The target is an endonuclease from Thermoprotei.

Target sequence: MKEELTIKGEKILKRRRGWIIENEEIDLLIETEKYVYVIEVKLQPKHSHIGELLSKVDLVKKYFPEKDVKPILIGSLIGKEIVSYAVSKGVEVY

Starting nanobody, numbered sequentially along the chain: QVQLVESGGGLVQAEGSLRLSCLVSGDVYNILAMGWYRQAPGKQREFVARILDDGDIAYADSVRGRFTISKDNSKKTLYLQMGSLQPEDTAVYYCRLLGSGDYWGQGTQVTVSS

Predicted complex (target, then binder):
Amino acid sequence: MKEELTIKGEKILKRRRGWIIENEEIDLLIETEKYVYVIEVKLQPKHSHIGELLSKVDLVKKYFPEKDVKPILIGSLIGKEIVSYAVSKGVEVY
Amino acid sequence: QVQLVESGGGLVQAEGSLRLSCLVSGDVYNILAMGWYRQAPGKQREFVARILDDGDIAYADSVRGRFTISKDNSKKTLYLQMGSLQPEDTAVYYCRLLGSGDYWGQGTQVTVSS
Repeated sequence: MKEELTIKGEKILKRRRGWIIENEEIDLLIETEKYVYVIEVKLQPKHSHIGELLSKVDLVKKYFPEKDVKPILIGSLIGKEIVSYAVSKGVEVY
Repeated sequence: QVQLVESGGGLVQAEGSLRLSCLVSGDVYNILAMGWYRQAPGKQREFVARILDDGDIAYADSVRGRFTISKDNSKKTLYLQMGSLQPEDTAVYYCRLLGSGDYWGQGTQVTVSS
């Protein structure tokens, strides 16, 4: 039986690593039927990394106008203030 | 330096067809996507169709099955074949090119009469 890769319970249709758009590198992009996820992995993210992620989402939206584009931040040492800031900007934090 | 010129618009009866063309001129580098958008009077510009550099195509739900996007790289031309046209398709249609920059054409009017 073939295992199906998923994210948040959604089947993954396509993945892109290191996609270069207008001199910006998109670390990981995951497309499902419903969404496009823009994913950044940072050990100790700062406010500037949140801003950079949101800017990358705006770029990606130009290429996937048919779907909602959602930011995801993954880190291991994320300060309380950074989590609050990210959530206030619609960034899912893990 | 890059210019996009749309053509092929006009007046057509409901259920009719039109083919739009978008000619790309100038120094065109690193084309990552091309697409069609439209804007009806008093409405926001909306997505119609796009094609990525890997050949992946998407359509707005309202046009899927009726419109076909294609391109001819040798002619530097993007196409939109529009079939089964309805009055709701009346709009100015714009070509867009994404790559080293973000470029729009001037638009071509499509009017679908009932």

Nothing here has been measured: every structure and every effect on binding is a computed prediction.

Taken on its own, the pair p.Asp53Val and p.Asp54Trp appears to disfavor binding strongly in the prediction. In the parent, our best design so far, CDR2 residue Asp53 only grazes the target's Arg16, while Asp54 forms salt bridges with the target's Lys14 and Arg16. The variant cannot be placed reliably, plausibly because hydrophobic side chains now face a positively charged strand.

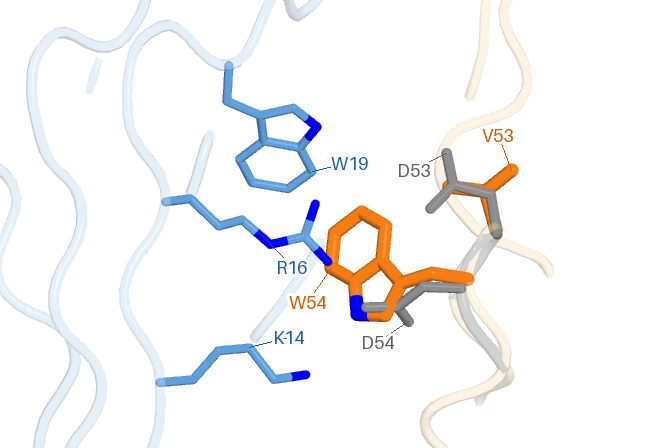
p.Asp53Val and p.Asp54Trp overlaid on the parent's pose near target Lys14, Arg16 and Trp19, with old side chains gray, new ones orange and target residues blue. Here and below, any dashes link polar atoms that lie close in one sampled model; the description keeps to bonds found in a majority of the models.

Predicted affinity after p.Arg50Leu and p.Leu52Phe is greatly reduced. The parent's Arg50, in CDR2, hydrogen-bonds to the backbone of target Tyr63, touches Pro65 and pairs with Glu66, while its Leu52 rests against target Tyr63 and Phe64. No dependable pose emerges. Leucine cannot make arginine's polar contacts, though the phenylalanine may also contribute.

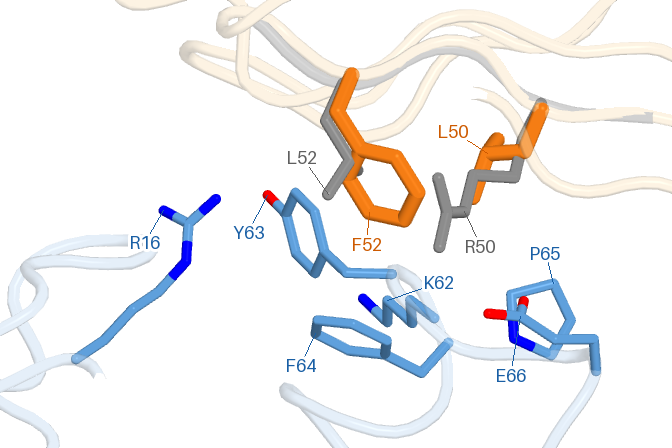
p.Arg50Leu and p.Leu52Phe overlaid on the parent's pose near target Tyr63, Phe64, Pro65 and Glu66.

If we introduce p.Gly99Tyr and p.Asp102Gly in CDR3, the computed verdict is severe impairment. The binder's Gly99 only skims target Glu22 and Tyr63, but its Asp102 forms a salt bridge with target Lys62. The complex becomes uncertain, perhaps through losing that charge or crowding the loop with tyrosine.

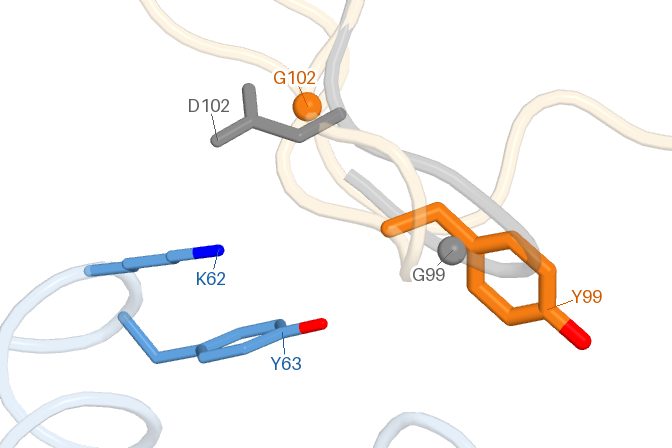
p.Gly99Tyr and p.Asp102Gly overlaid on the parent's pose near target Lys62 and Tyr63.

The pair p.Leu32Ala and p.Leu98Lys appears to weigh heavily against predicted binding. Both binder leucines lie against the target's Tyr63, with Leu32 in CDR1 also reaching Ile21 and Leu98 in CDR3 reaching Lys62. The variant has no trustworthy placement. We might infer that alanine leaves a gap, or that the new lysine repels the target's.

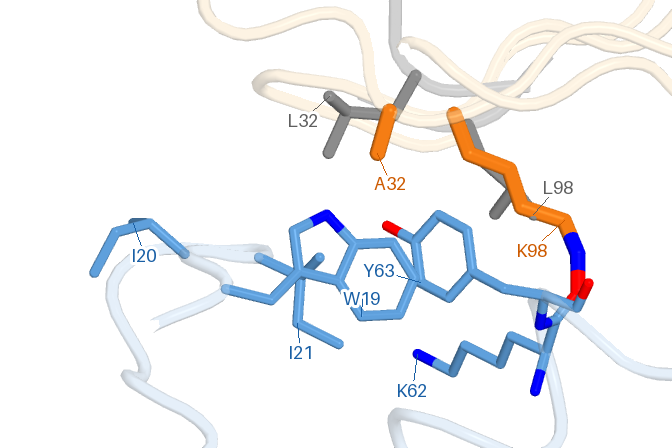
p.Leu32Ala and p.Leu98Lys with target Ile21, Lys62 and Tyr63.

Modelled affinity after p.Leu32Met and p.Ala33Met is essentially unchanged. Both CDR1 positions keep touching target Tyr63, and position 32 trades target Ile21 for Trp19. Flexible methionines seem to fit without adding much, so we keep the parent.

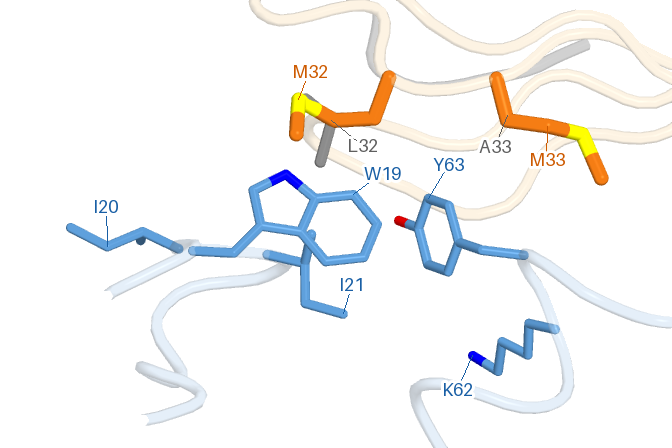
p.Leu32Met and p.Ala33Met with target Trp19, Ile21 and Tyr63.

With p.Asp54Glu and p.Leu98Met, the expected verdict is a large impairment. At stake are the binder's salt bridges from Asp54 to target Lys14 and Arg16, and the fit of its Leu98 against target Lys62 and Tyr63. Both substitutions are conservative, yet no pose is credible. Length and shape may matter at one or both positions.

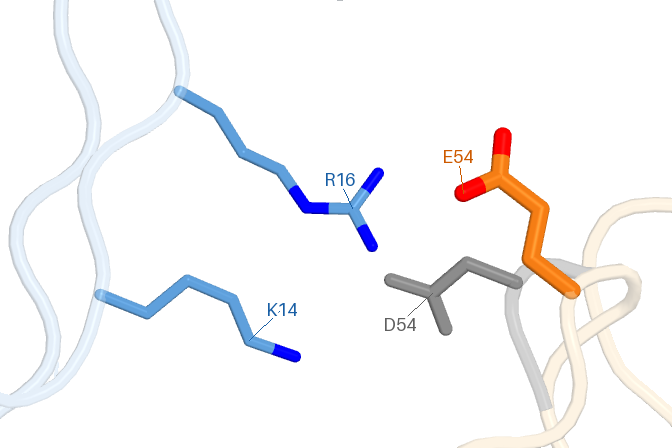
p.Asp54Glu overlaid on the parent's pose near target Lys14 and Arg16.

Taken together, p.Leu52Tyr and p.Arg96Trp appear to favor binding in the prediction. Binder position 52 moves from the target's Tyr63 and Phe64 to its Arg16, Trp19 and Tyr63. In CDR3, Arg96 hardly reached target Lys62, whereas Trp96 lies against target Tyr63 and Pro65. Broad rings plausibly suit these aromatic and proline surfaces, although we cannot divide the credit.

The pose also shifts. The binder's framework Tyr37 now touches target Pro65 and Glu66 and hydrogen-bonds to the latter. Binder Phe47 and Arg50 leave Pro65, and Asp54 lets go of target Lys14. This variant becomes the parent.

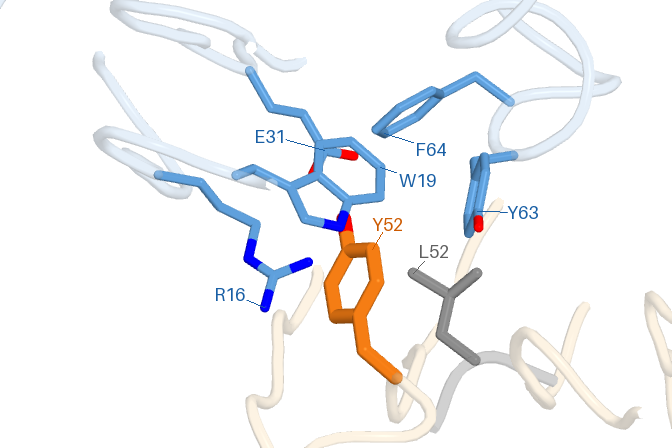
p.Leu52Tyr with target Arg16, Trp19, Tyr63 and Phe64.

Predicted affinity after p.Leu32Trp and p.Leu98Asn is sharply reduced. Both of the parent's leucines still cover target Tyr63, and Leu98 also meets Lys62. The variant finds no convincing position. Tryptophan may be too bulky, or asparagine too polar for that surface.

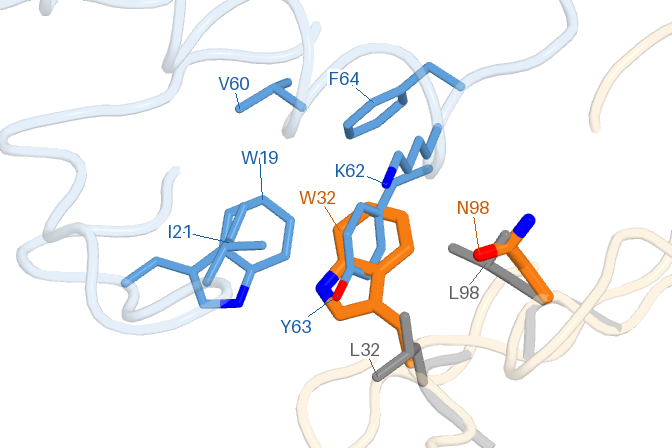
p.Leu32Trp and p.Leu98Asn overlaid on the parent's pose near target Trp19, Lys62 and Tyr63.

If p.Leu32Lys and p.Ile57Thr are introduced, the computed verdict is improvement. The binder's Lys32 keeps leucine's contact with target Tyr63 and adds a salt bridge to Glu22, despite the like charge of target Lys62 nearby. In CDR2, position 57 hydrogen-bonds to target Lys14 through its backbone both before and after. The new salt bridge is the likelier explanation, but neither substitution is tested alone. We carry both forward into the new parent.

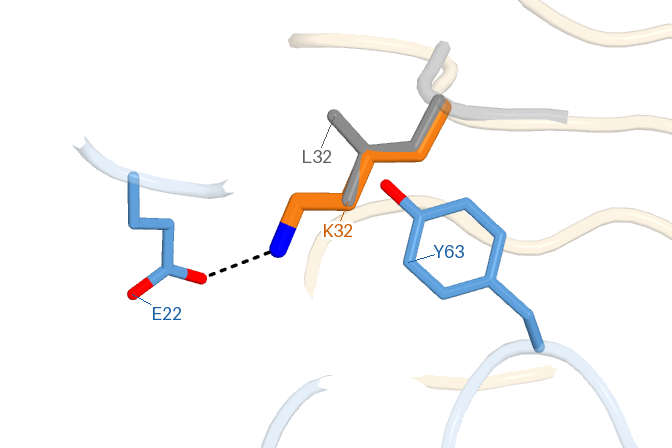
p.Leu32Lys with target Glu22 and Tyr63.

The pair p.Ala33Leu and p.Leu98Ile appears strongly unfavorable for modelled binding. Both binder positions still touch target Tyr63, and 98 still touches Lys62, but their neighbors change. Binder Lys32 exchanges its salt bridge with target Glu22 for a hydrogen bond to the backbone of Ile20. Binder Arg50 loses its hydrogen bond to target Tyr63, and Tyr52 loses contact with that residue. Altered branching may be disturbing the fit around the ring.

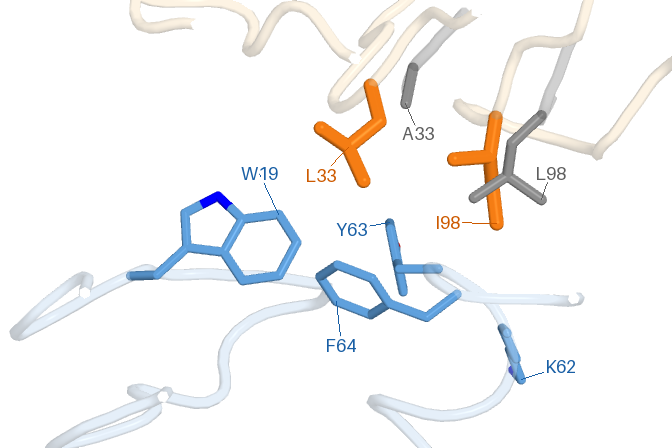
p.Ala33Leu and p.Leu98Ile with target Trp19, Lys62, Tyr63 and Phe64.

Expected affinity after p.Ala33Glu and p.Tyr59Phe is much reduced. The binder's Ala33 sits against target Tyr63, while Tyr59 in CDR2 only brushes target Leu13. The binding mode is left unresolved. Burying a carboxylate against the tyrosine seems the more probable cost.

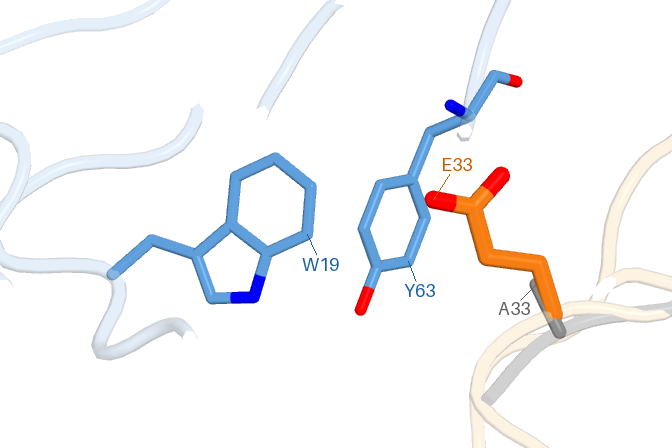
p.Ala33Glu overlaid on the parent's pose near target Trp19 and Tyr63.

If we restore two starting residues with p.Tyr52Leu and p.Thr57Ile, the predicted verdict is severe impairment. The parent's Tyr52 spans target Arg16, Trp19 and Tyr63, and its Thr57 makes the backbone hydrogen bond to target Lys14. No reliable pose survives. Isoleucine made that same bond earlier, so the missing ring is the stronger suspect. A residue that served in the starting pose may no longer serve in the shifted one.

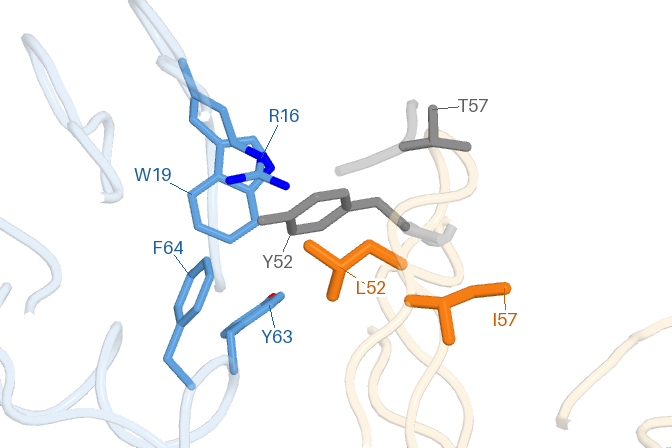
p.Tyr52Leu and p.Thr57Ile with target Arg16, Trp19, Tyr63 and Phe64.

Taken as a pair, p.Ala33Tyr and p.Asp56Glu appear to disfavor computed binding strongly. Binder Ala33 abuts target Tyr63, and Asp56 in CDR2 pairs with target Lys14 and Arg16. The variant's placement is uncertain. A rigid ring may not fit at 33, or the longer acid may misplace its charge.

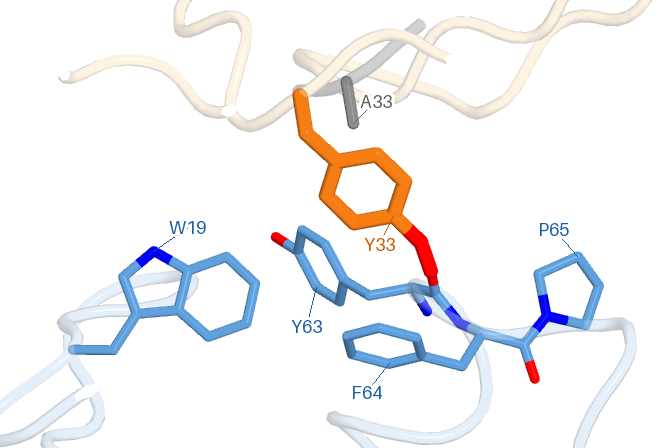
p.Ala33Tyr with target Trp19, Tyr63, Phe64 and Pro65.

Modelled affinity after p.Asp56Pro and p.Leu98Tyr is greatly reduced. The binder's salt bridges from 56 to target Lys14 and Arg16 vanish, and proline makes no lasting contact in their place. Binder position 98 leaves target Lys62 and Tyr63 for Trp19, suggesting that the nanobody has slipped from its original seat.

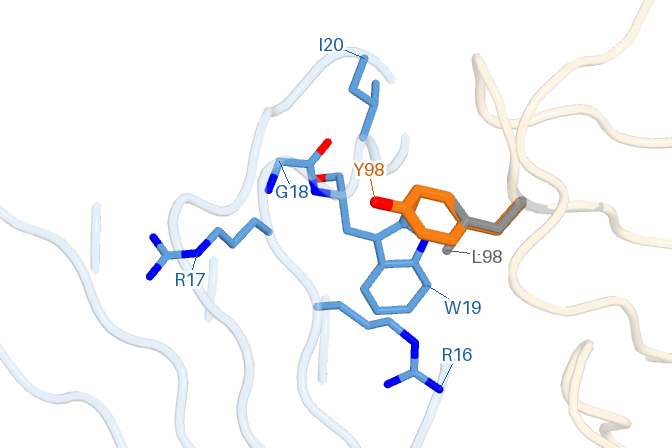
p.Leu98Tyr with target Arg16, Arg17 and Trp19, the parent overlaid on the variant's pose.

With p.Ala33Leu and p.Asp54Glu, the expected verdict is major impairment. In the parent, Ala33 meets target Tyr63 and Asp54 pairs with target Arg16. We get no well-defined complex. Each substitution has already appeared in another pair that fared badly, so either could be responsible.

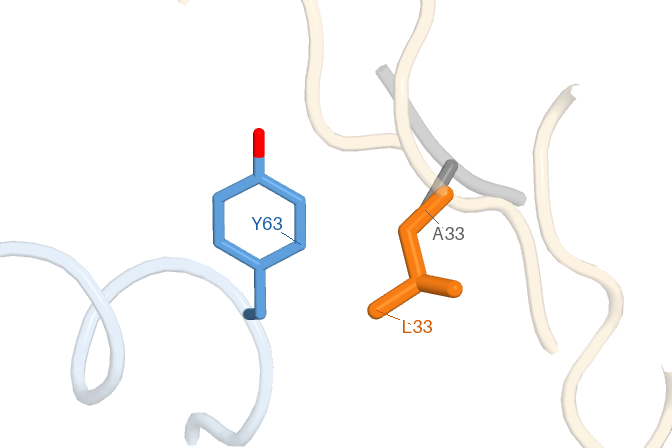
p.Ala33Leu with target Tyr63.

The pair p.Lys32Met and p.Ala33Tyr appears to count heavily against predicted binding. Both binder positions border target Tyr63, and methionine cannot keep the salt bridge from Lys32 to target Glu22. Again the pose is unsettled. Methionine at 32 was tolerated in the starting design, which casts suspicion on Tyr33, though the lost charge may matter too.

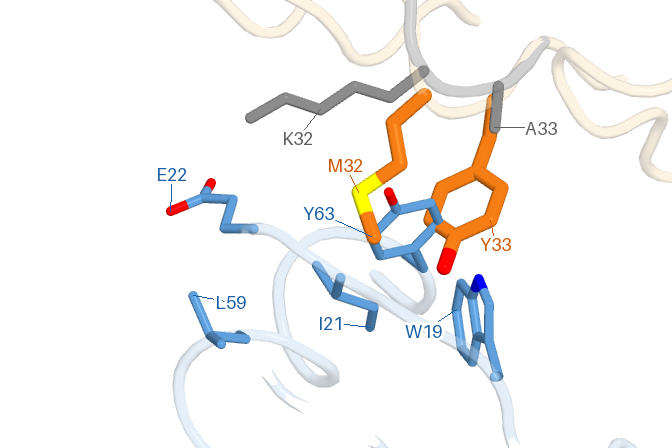
p.Lys32Met and p.Ala33Tyr overlaid on the parent's pose near target Trp19, Glu22 and Tyr63.

Computed affinity after p.Tyr52Phe and p.Leu98Ile is sharply reduced. The binder's Phe52 retains target Arg16, Trp19 and Tyr63 and adds Phe64, while its Ile98 retains target Lys62 and Tyr63. These contacts do not explain so large a drop. However, binder Lys32 loses its salt bridge to target Glu22, just as in the other variant carrying Ile98, which hints at an indirect effect of that substitution.

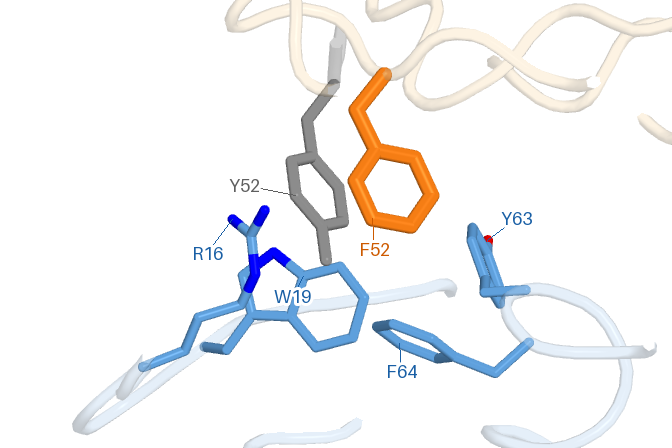
p.Tyr52Phe with target Arg16, Trp19, Tyr63 and Phe64.

The best design overall therefore carries p.Leu32Lys, p.Leu52Tyr, p.Ile57Thr and p.Arg96Trp. It is predicted to bind far better than the starting nanobody, and its interface is modelled with confidence.

Final sequence: QVQLVESGGGLVQAEGSLRLSCLVSGDVYNIKAMGWYRQAPGKQREFVARIYDDGDTAYADSVRGRFTISKDNSKKTLYLQMGSLQPEDTAVYYCWLLGSGDYWGQGTQVTVSS

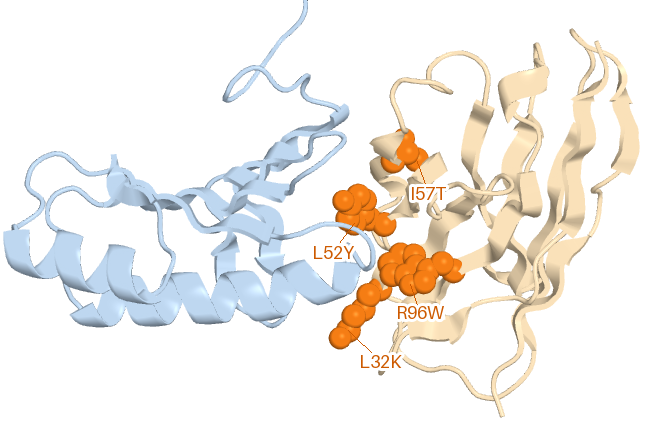
The whole final complex, with the target pale blue, the binder pale orange and the side chains that differ from the start as orange spheres.

So what does this target want? The predictions favor a close nonpolar fit around its helical Tyr63. The binder supplies aromatic rings at Tyr52 and Trp96, a small side chain at Ala33, and Leu98. Its Lys32 lays a hydrocarbon stem against the same tyrosine and offers a positive tip to target Glu22, while its Arg50 hydrogen-bonds to the tyrosine's backbone and pairs with target Glu31.

Along the target's basic strand, the predictions favor short acids, with binder Asp54 facing Arg16 and Asp56 facing Lys14 and Arg16, beside the backbone hydrogen bond from binder position 57. The target's Pro65 and Glu66 loop is covered by binder aromatics: Trp96 and the framework's Tyr37, Phe47 and Trp104. At the edge, binder Asp61 pairs with target Lys11, and binder Arg64 hydrogen-bonds to the backbone of target Leu13.

The predictions argue against replacing the binder's Leu98, even with isoleucine or methionine, and against removing or lengthening its acids at 54 and 56. They also discourage giving up Arg50 or Tyr52, and putting branched, aromatic or acidic side chains at 33, where only methionine was tolerated. Because every substitution came with a partner, these preferences remain inferences from pairs.